Interviewer: The binder covers a surface made mostly of strands, with aromatic side chains at its centre and polar loops around them. The target is a lipocalin-like domain-containing protein from a Marinimicrobia bacterium.

Its sequence is: MKLFTILFTLMMMSCTISNESVINGAWQYVSGNYKSDDSTTNITSDDVKSIKIYSNNHYSLITQFVSSDNFFAHSGLFNLDGESYTESFKIHKNTEKIGKSETFRYELNNNQLIISNDYMREVWEKIEE

The starting design, a 64-residue minibinder, is: DDDDDDDDDRRRRRAQRRVIGIARAKKNGEKVSSKVLDEAIKEVAEAFGMSKNQAFFYIKLNFR

A model of the two together, with the target as the first chain:
């Protein structure tokens, strides 16, 4: 009797906010670590300003290179499946990417989104307000 | 002044061709050596007036 009550209570307390709900909103780029053959490169908000916005199944990203008039942008669909995060490109500065997708691992909480694969790890922070 | 604009345009076009070539090589599963990548970073940084970190990030976005 008490075991079933405890188990039921734990199941009800485990009914939590979904990642699809938590990711919605605006996120700013904080930093990234990127591996190439022989080296590792660290990028920070001193190098780029980047905002990524998620709404429903769509995302939009714009990146400005600090102290320059150069921009990079893409947008499209995103999907969360287990620990996998996929961006499907509908609009992209590099037109060869349109119709393509990229999949990463992700970690998400209310304040931080981490996106990674074998060659990179990016940290994004929720924009308050 | 016209010569400066033409030289700037040639540098940018050359840098963009280098970036496109690297992106195609990566897509095809070919190895891109650190030397080739370093040369592209320097060329992009010079052509676009960027730091080396920014030029690396610009090139990386074209892998994606």
């Amino acid at each position: 009797m008490k075991l079933f009550t405890i188990l039921f209570t734990l199941m009800m307390m485990s009914c939590t906010i979904s990642n699809e709900s938590v990711i919605n909103g605006a996120w700013q780029y904080v930093s990234g670590n990127y591996k190439s053959d022989d080296s590792t490169t660290n990028i920070t908000s001193d190098d780029v300003k980047s905002i990524k916005i998620y709404s429903n199944n769509h995302y939009s990203l714009i990146t400005q290179f600090v102290s320059s008039d150069n921009f990079f942008a893409h947008s499209g669909l995103f999907n969360l499946d287990g620990e996998s995060y996929t961006e499907s490109f509908k609009i992209h500065k590099n037109t060869e990417k349109i119709g393509k997708s990229e999949t990463f691992r992700y970690e998400l909480n209310n304040n931080q989104l981490i996106i990674s694969n074998d060659y990179m790890r990016e940290v994004w922070e929720k924009i308050e307000e | 002044d016209d010569d400066d604009d033409d030289d700037d345009d040639r540098r940018r076009r050359r840098a963009q061709r280098r970036v496109i070539g690297i992106a195609r090589a990566k897509k095809n599963g070919e190895k891109v050596s650190s030397k080739v990548l370093d040369e592209a970073i320097k060329e992009v940084a010079e052509a676009f007036g960027m730091s080396k970190n920014q030029a690396f990030f610009y090139i990386k976005l074209n892998f994606r």

How do they meet?

Designer: The structures and binding effects here are all computed, not measured. The binder's third helix lies across the target's Tyr34, Phe65 and Phe72, while its first helix reaches the target's Glu96.

Interviewer: Take the binder's Val32 to Gly.

Designer: This mutant is expected to bind about as well as the starting design, which stays. Either loop residue only grazes the target's Asp37, so there is probably little to lose.

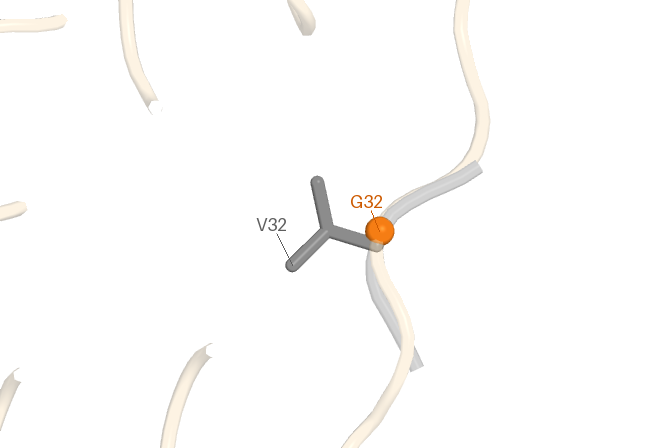
Val32 to Gly, with the old side chain in gray and the new in orange; target residues, blue in these close-ups, are too distant to appear. These views use one predicted model apiece and draw its polar contacts as dashes; some don't hold up in repeat predictions, and the text doesn't count them.

Interviewer: What about Met50 to Ala with Phe63 to Leu?

Designer: That is expected to be a weaker binder. Met50 rests against the target's Phe65 and Asn70, and the backbone of Phe63 hydrogen-bonds to the target's Lys97. The mutant cannot be placed reliably on the target, so its contacts are unknown, and neither substitution can be singled out.

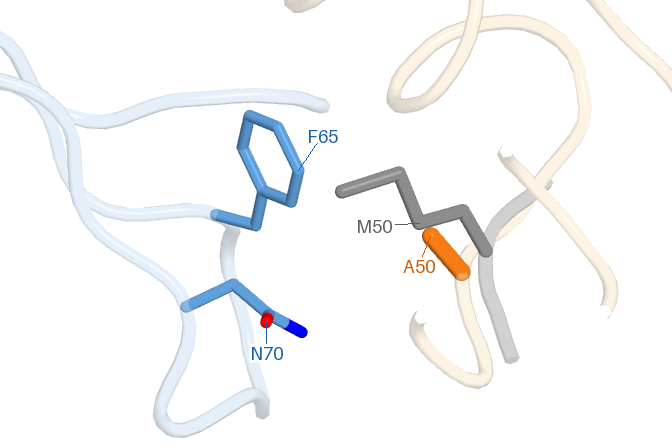
Met50 to Ala, with the target's Phe65 and Asn70.

Interviewer: And Lys60 to Met?

Designer: A stronger binder is expected, and it becomes the best design so far. In the third helix, lysine touches the target's Tyr34; methionine keeps that contact and adds Tyr119. A flexible, uncharged chain plausibly sits more comfortably against these rings. The binder's Tyr58 and Asn62 also pick up the target's Phe72.

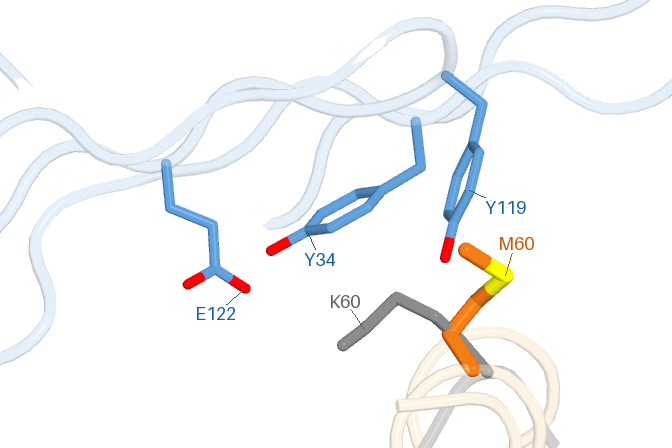
Lys60 to Met, with the target's Tyr34, Tyr119 and Glu122.

Interviewer: Suppose Asn53, in the same helix, goes to Met.

Designer: We expect a weaker binder than the best design so far. Methionine keeps asparagine's contact with the target's Ile43 and adds Thr41. Other contacts appear too, but the binder's Gln54 stops packing against the target's Asp47, and Met60 leaves the target's Tyr119. The longer chain may shift how the helix sits.

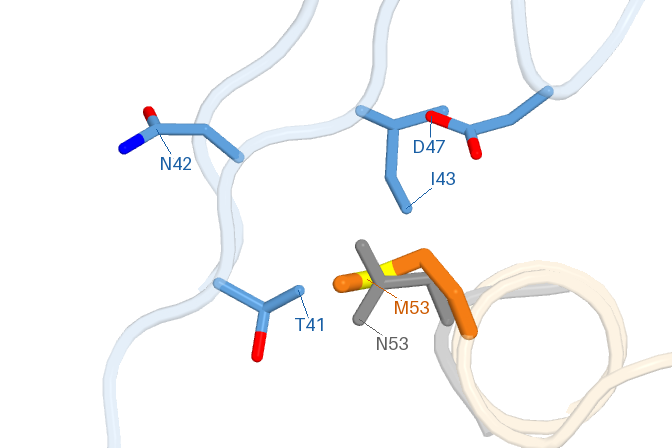
Asn53 to Met, with the target's Thr41, Asn42, Ile43 and Asp47.

Interviewer: How does Phe57 to Leu fare?

Designer: Predicted binding is essentially unchanged, so phenylalanine stays. Its ring nestles among the target's Tyr29, Tyr34, Ile43, Val48 and Phe65. Leucine reaches all but Tyr29, which suggests that a smaller hydrophobic group fills this pocket adequately.

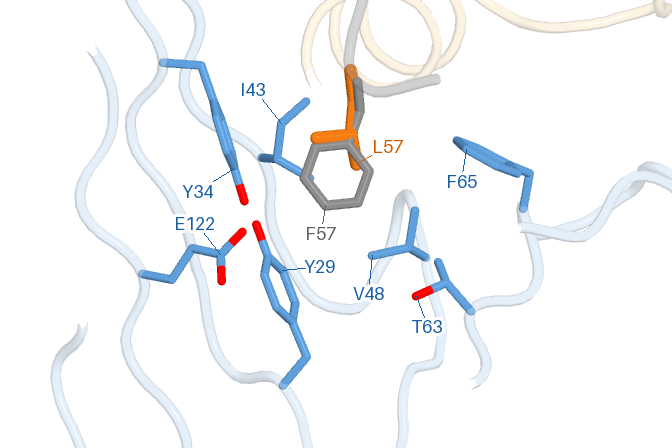
Phe57 to Leu, with target residues including Tyr29, Tyr34 and Phe65.

Interviewer: What of Ile20 to Val together with Phe57 to Tyr?

Designer: This mutant is expected to be a stronger binder, and both substitutions carry forward. In the first helix, Val20 keeps isoleucine's contact with the target's Asn94 and adds Glu96. Tyr57 has the same neighbours as phenylalanine. The binder's Leu61 also gains the target's Thr63, and Asn62 makes a backbone hydrogen bond with the target's Asn94. The fit may be snugger overall, but the credit cannot be divided.

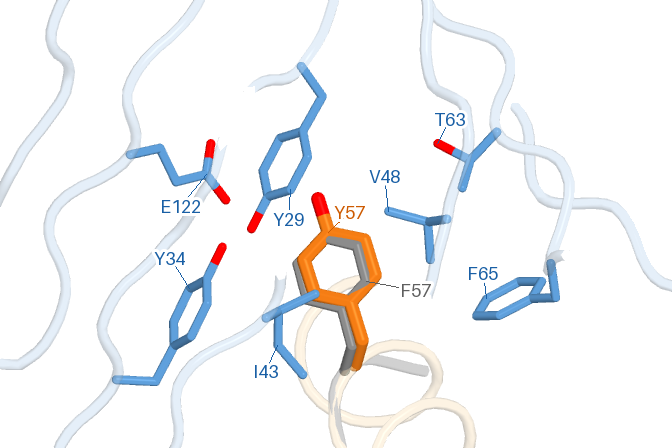
Phe57 to Tyr, with target residues including Tyr29, Tyr34 and Glu122.

Interviewer: Now Gln16 to Asp, Lys26 to Leu and Phe48 to Tyr.

Designer: Together they are expected to make a stronger binder, now the best design so far. In the first helix, Asp16 brushes the target's Lys93 but no longer Asn94, and Leu26 gives up lysine's contact with the target's Tyr119. In the second helix, Tyr48 still lies against the target's Asn70, while its backbone hydrogen bond moves from Asn70 to Ser68.

The benefit may be indirect. The binder's Arg12 gains a salt bridge to the target's Asp69, and Tyr57 a hydrogen bond to the target's Glu122, although Val20 and Arg64 shed some contacts.

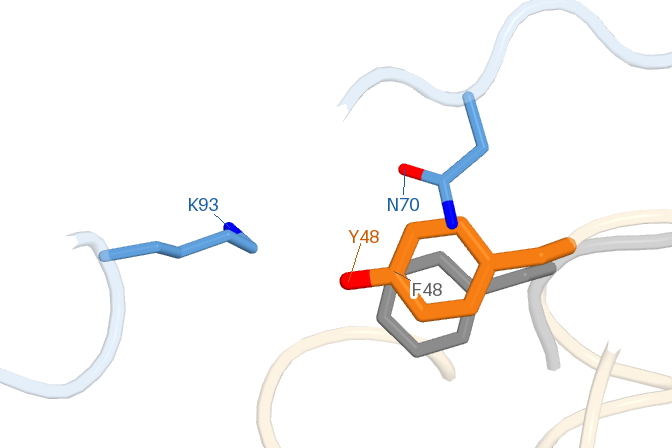
Phe48 to Tyr, with the target's Asn70 and Lys93.

Interviewer: What happens with Tyr48 to Phe, Tyr57 to His and Met60 to Gln?

Designer: The mutant is expected to bind about equally well, and is not kept. Phe48 preserves tyrosine's contacts. His57 loses the target's Tyr29, Val48 and the Glu122 hydrogen bond, while Gln60 keeps the target's Tyr34 but loses Tyr119. The contacts don't explain why this costs so little, but those lost appear dispensable in this combination.

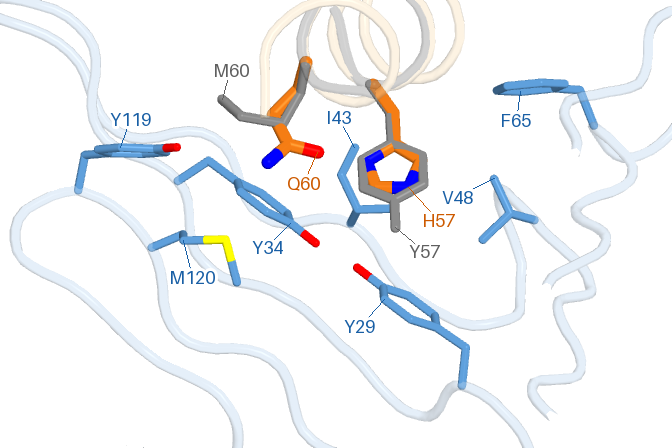
Tyr57 to His and Met60 to Gln, with target residues including Tyr34, Phe65 and Tyr119.

Interviewer: Consider Arg12 to Trp, Arg24 to Ser and Leu61 to Met.

Designer: A much weaker binder is expected. The two first-helix arginines form salt bridges with the target's Asp69 and Glu96, respectively, and neither replacement holds a lasting contact. Met61 retains the target's Phe72 but loses Thr63. Removing both charge pairs is a plausible cause, though the methionine could contribute.

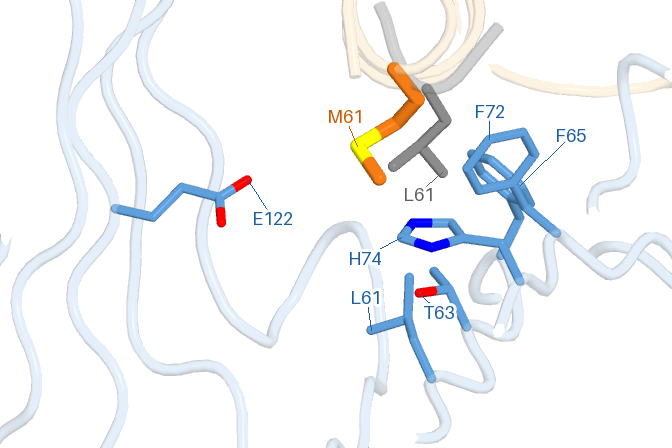
The binder's Leu61 to Met, with target residues including Thr63, Phe65 and Phe72.

Interviewer: And Asn53 to His with Tyr58 to Asp?

Designer: That pair is expected to give a far weaker binder. Asn53 hydrogen-bonds to the backbone of the target's Asn42 and touches Ile43, while Tyr58 lies against the target's Phe65, Asn70, Phe72 and Lys93. No dependable bound arrangement emerges for the mutant. A short, charged aspartate seems ill suited to that aromatic patch, but the histidine may also matter.

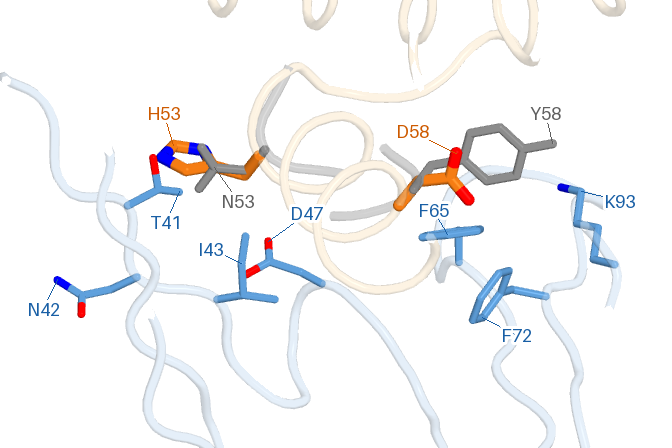
Asn53 to His and Tyr58 to Asp, with target residues including Asn42, Phe65 and Phe72.

Interviewer: What about Arg24 to Leu and Met50 to Glu?

Designer: The prediction is a weaker binder. Leu24 cannot form the salt bridge to the target's Glu96, and Val20 loses that residue too. In the loop before the third helix, Glu50 keeps methionine's contact with the target's Phe65 and adds hydrogen bonds to Ser68 and Asn70. These may not repay the lost charge pair, or the cost of drawing a carboxylate out of water.

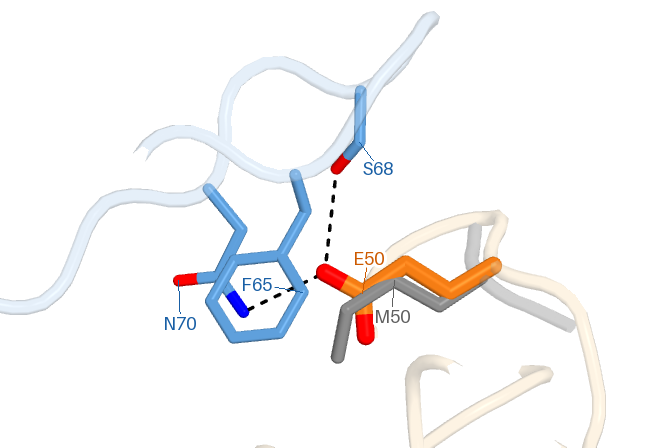
Met50 to Glu, with the target's Phe65, Ser68 and Asn70.

Interviewer: Take Val20 to Ala with Lys31 to Tyr.

Designer: This is expected to be a weaker binder than the best design so far. Valine presses against the target's Glu96, which alanine scarcely reaches. Lys31, in a loop, has no persistent partner, and tyrosine only skims the target's Asp37. The binder's Asn53 also loses its hydrogen bond. Reduced packing at position 20 seems the likelier cause.

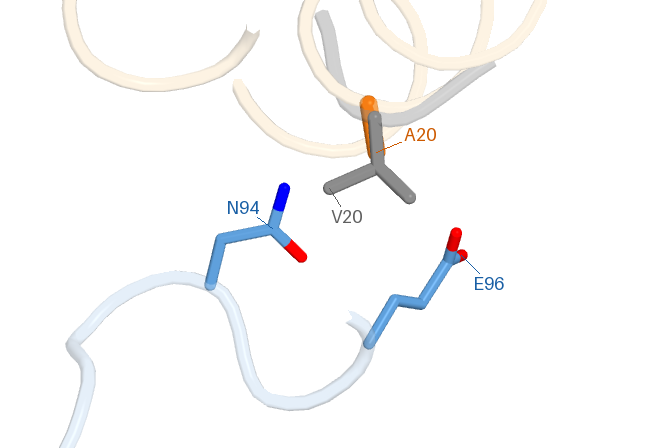
Val20 to Ala, with the target's Asn94 and Glu96.

Interviewer: How do Val32 to Arg and Asn62 to Gln do?

Designer: The mutant is expected to be a considerably weaker binder. Arg32 brushes the target's Asp37, where valine has no stable contact. Gln62 stays on the target's Phe72 but loses the backbone hydrogen bond with Asn94. The binder's Met60 also leaves the target's Tyr34, and Arg64 loses the target's Lys97 and Met120. Glutamine's extra length may unseat the end of the helix, though arginine's role is unresolved.

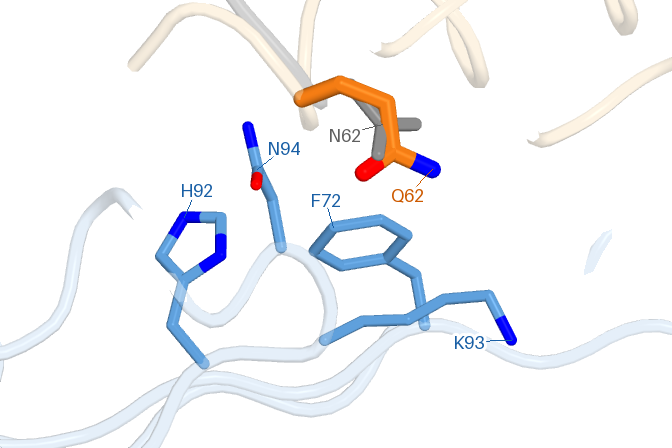
Asn62 to Gln, with the target's Phe72, His92, Lys93 and Asn94.

Interviewer: And Met50 to Ala alongside Gln54 to Leu?

Designer: Expect a weaker binder. Ala50 no longer reaches the target's Phe65. Gln54, in the third helix, hydrogen-bonds to the backbone of the target's Asp47 and Val66; leucine has no amide for this and keeps only the packing against Phe65. The binder's Tyr48 and Asn53 lose hydrogen bonds too, so either substitution may be loosening this region.

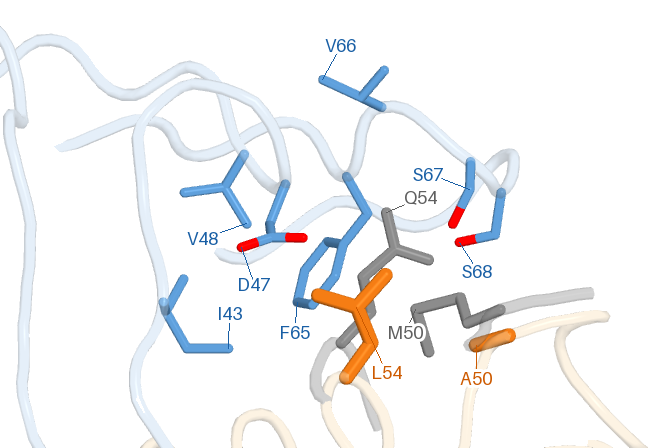
Gln54 to Leu and Met50 to Ala, with target residues including Asp47, Phe65 and Val66.

Interviewer: What of Arg24 to His with Tyr57 to Phe?

Designer: A far weaker binder is expected. His24 trades the salt bridge with the target's Glu96 for a hydrogen bond. Phe57 keeps its packing but lacks the hydroxyl that bonds to the target's Glu122, and the binder's Val20, Asn53 and Met60 lose contacts as well. The His57 mutant gives up that Glu122 bond without evident cost, so suspicion leans toward position 24.

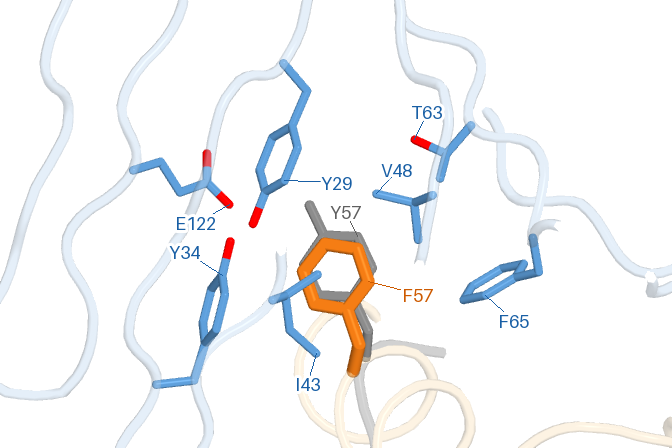
Tyr57 to Phe, with target residues including Tyr29, Phe65 and Glu122.

Interviewer: What does Lys31 to Tyr do alone?

Designer: Expected binding is about the same, and lysine stays. Neither side chain settles against the target. This points to Val20 to Ala as the source of the predicted weakening when the two are combined.

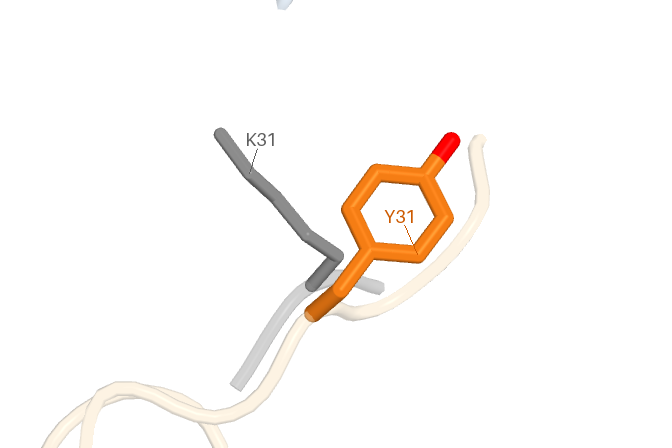
Lys31 to Tyr, with no target residue near enough to be drawn.

Interviewer: And Phe63 to Lys?

Designer: It is expected to be neither a stronger nor a weaker binder, so it is not adopted. At the end of the third helix, lysine preserves both the packing against the target's Tyr119 and the hydrogen bond to Lys97, which uses the binder's backbone and needs no ring. The binder's Asn53 loses its contacts here, so these seem not to be essential.

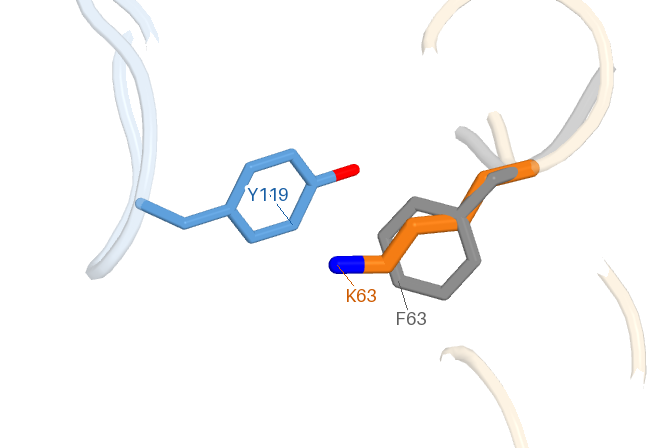
Phe63 to Lys, with the target's Tyr119.

Interviewer: How about Gln54 to Ile?

Designer: This mutant is expected to be a much weaker binder. Isoleucine still touches the target's Asp47 and Phe65, but the hydrogen bonds to the Asp47 and Val66 backbone disappear. The binder's Phe56 also leaves the target's Tyr34, and Tyr57 leaves the target's Tyr29. With the leucine mutant, this suggests that glutamine's amide anchors the helix in a way packing cannot replace.

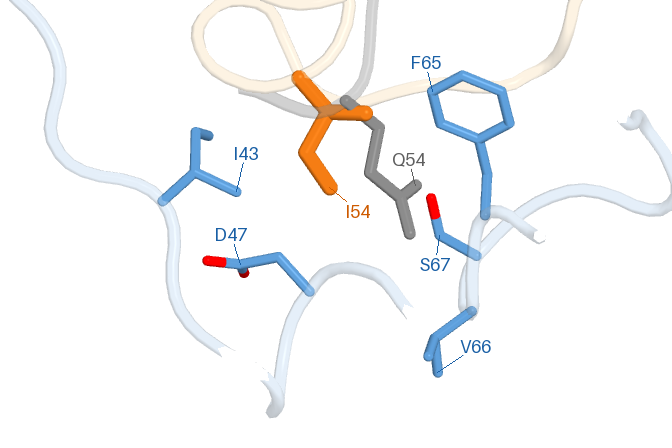
Gln54 to Ile, with target residues including Asp47, Phe65 and Val66.

Interviewer: Which design comes out best overall?

Designer: The one carrying Gln16 to Asp, Ile20 to Val, Lys26 to Leu, Phe48 to Tyr, Phe57 to Tyr and Lys60 to Met. It is expected to be a far stronger binder than the start, with a confidently predicted interface.

Its sequence is: DDDDDDDDDRRRRRADRRVVGIARALKNGEKVSSKVLDEAIKEVAEAYGMSKNQAFYYIMLNFR

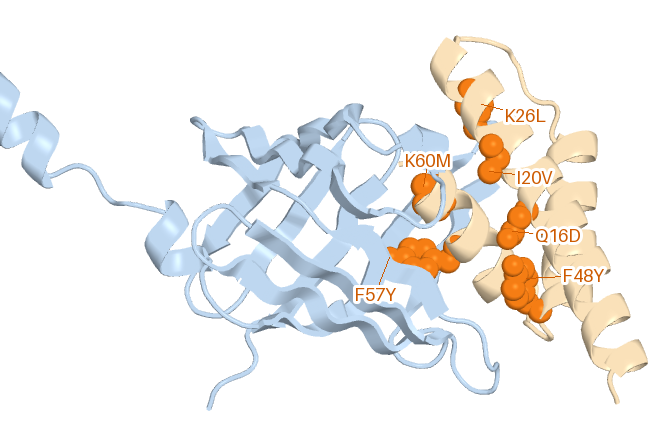
The whole final complex, with the target pale blue, the binder pale orange and side chains that differ from the start as orange spheres.

Interviewer: So what does this target want from a binder?

Designer: The predictions favor a third helix that covers the target's aromatic patch with the binder's Phe56, Tyr57, Tyr58, Met60 and Leu61, held by Gln54's hydrogen bonds to the target backbone. Methionine is preferred to lysine at position 60, while position 57 tolerates several uncharged side chains.

Around that core, they favor compact asparagines at binder positions 53 and 62, methionine at 50, valine over alanine at 20, and arginines at 12 and 24 facing the target's Asp69 and Glu96. Apart from position 53, those preferences rest on combined substitutions. Positions 31 and 63 look permissive.

The predictions argue against a hydrophobic replacement for Gln54 or a longer side chain at 53 and, less certainly, against an acid at 58 or the loss of Arg24's positive charge.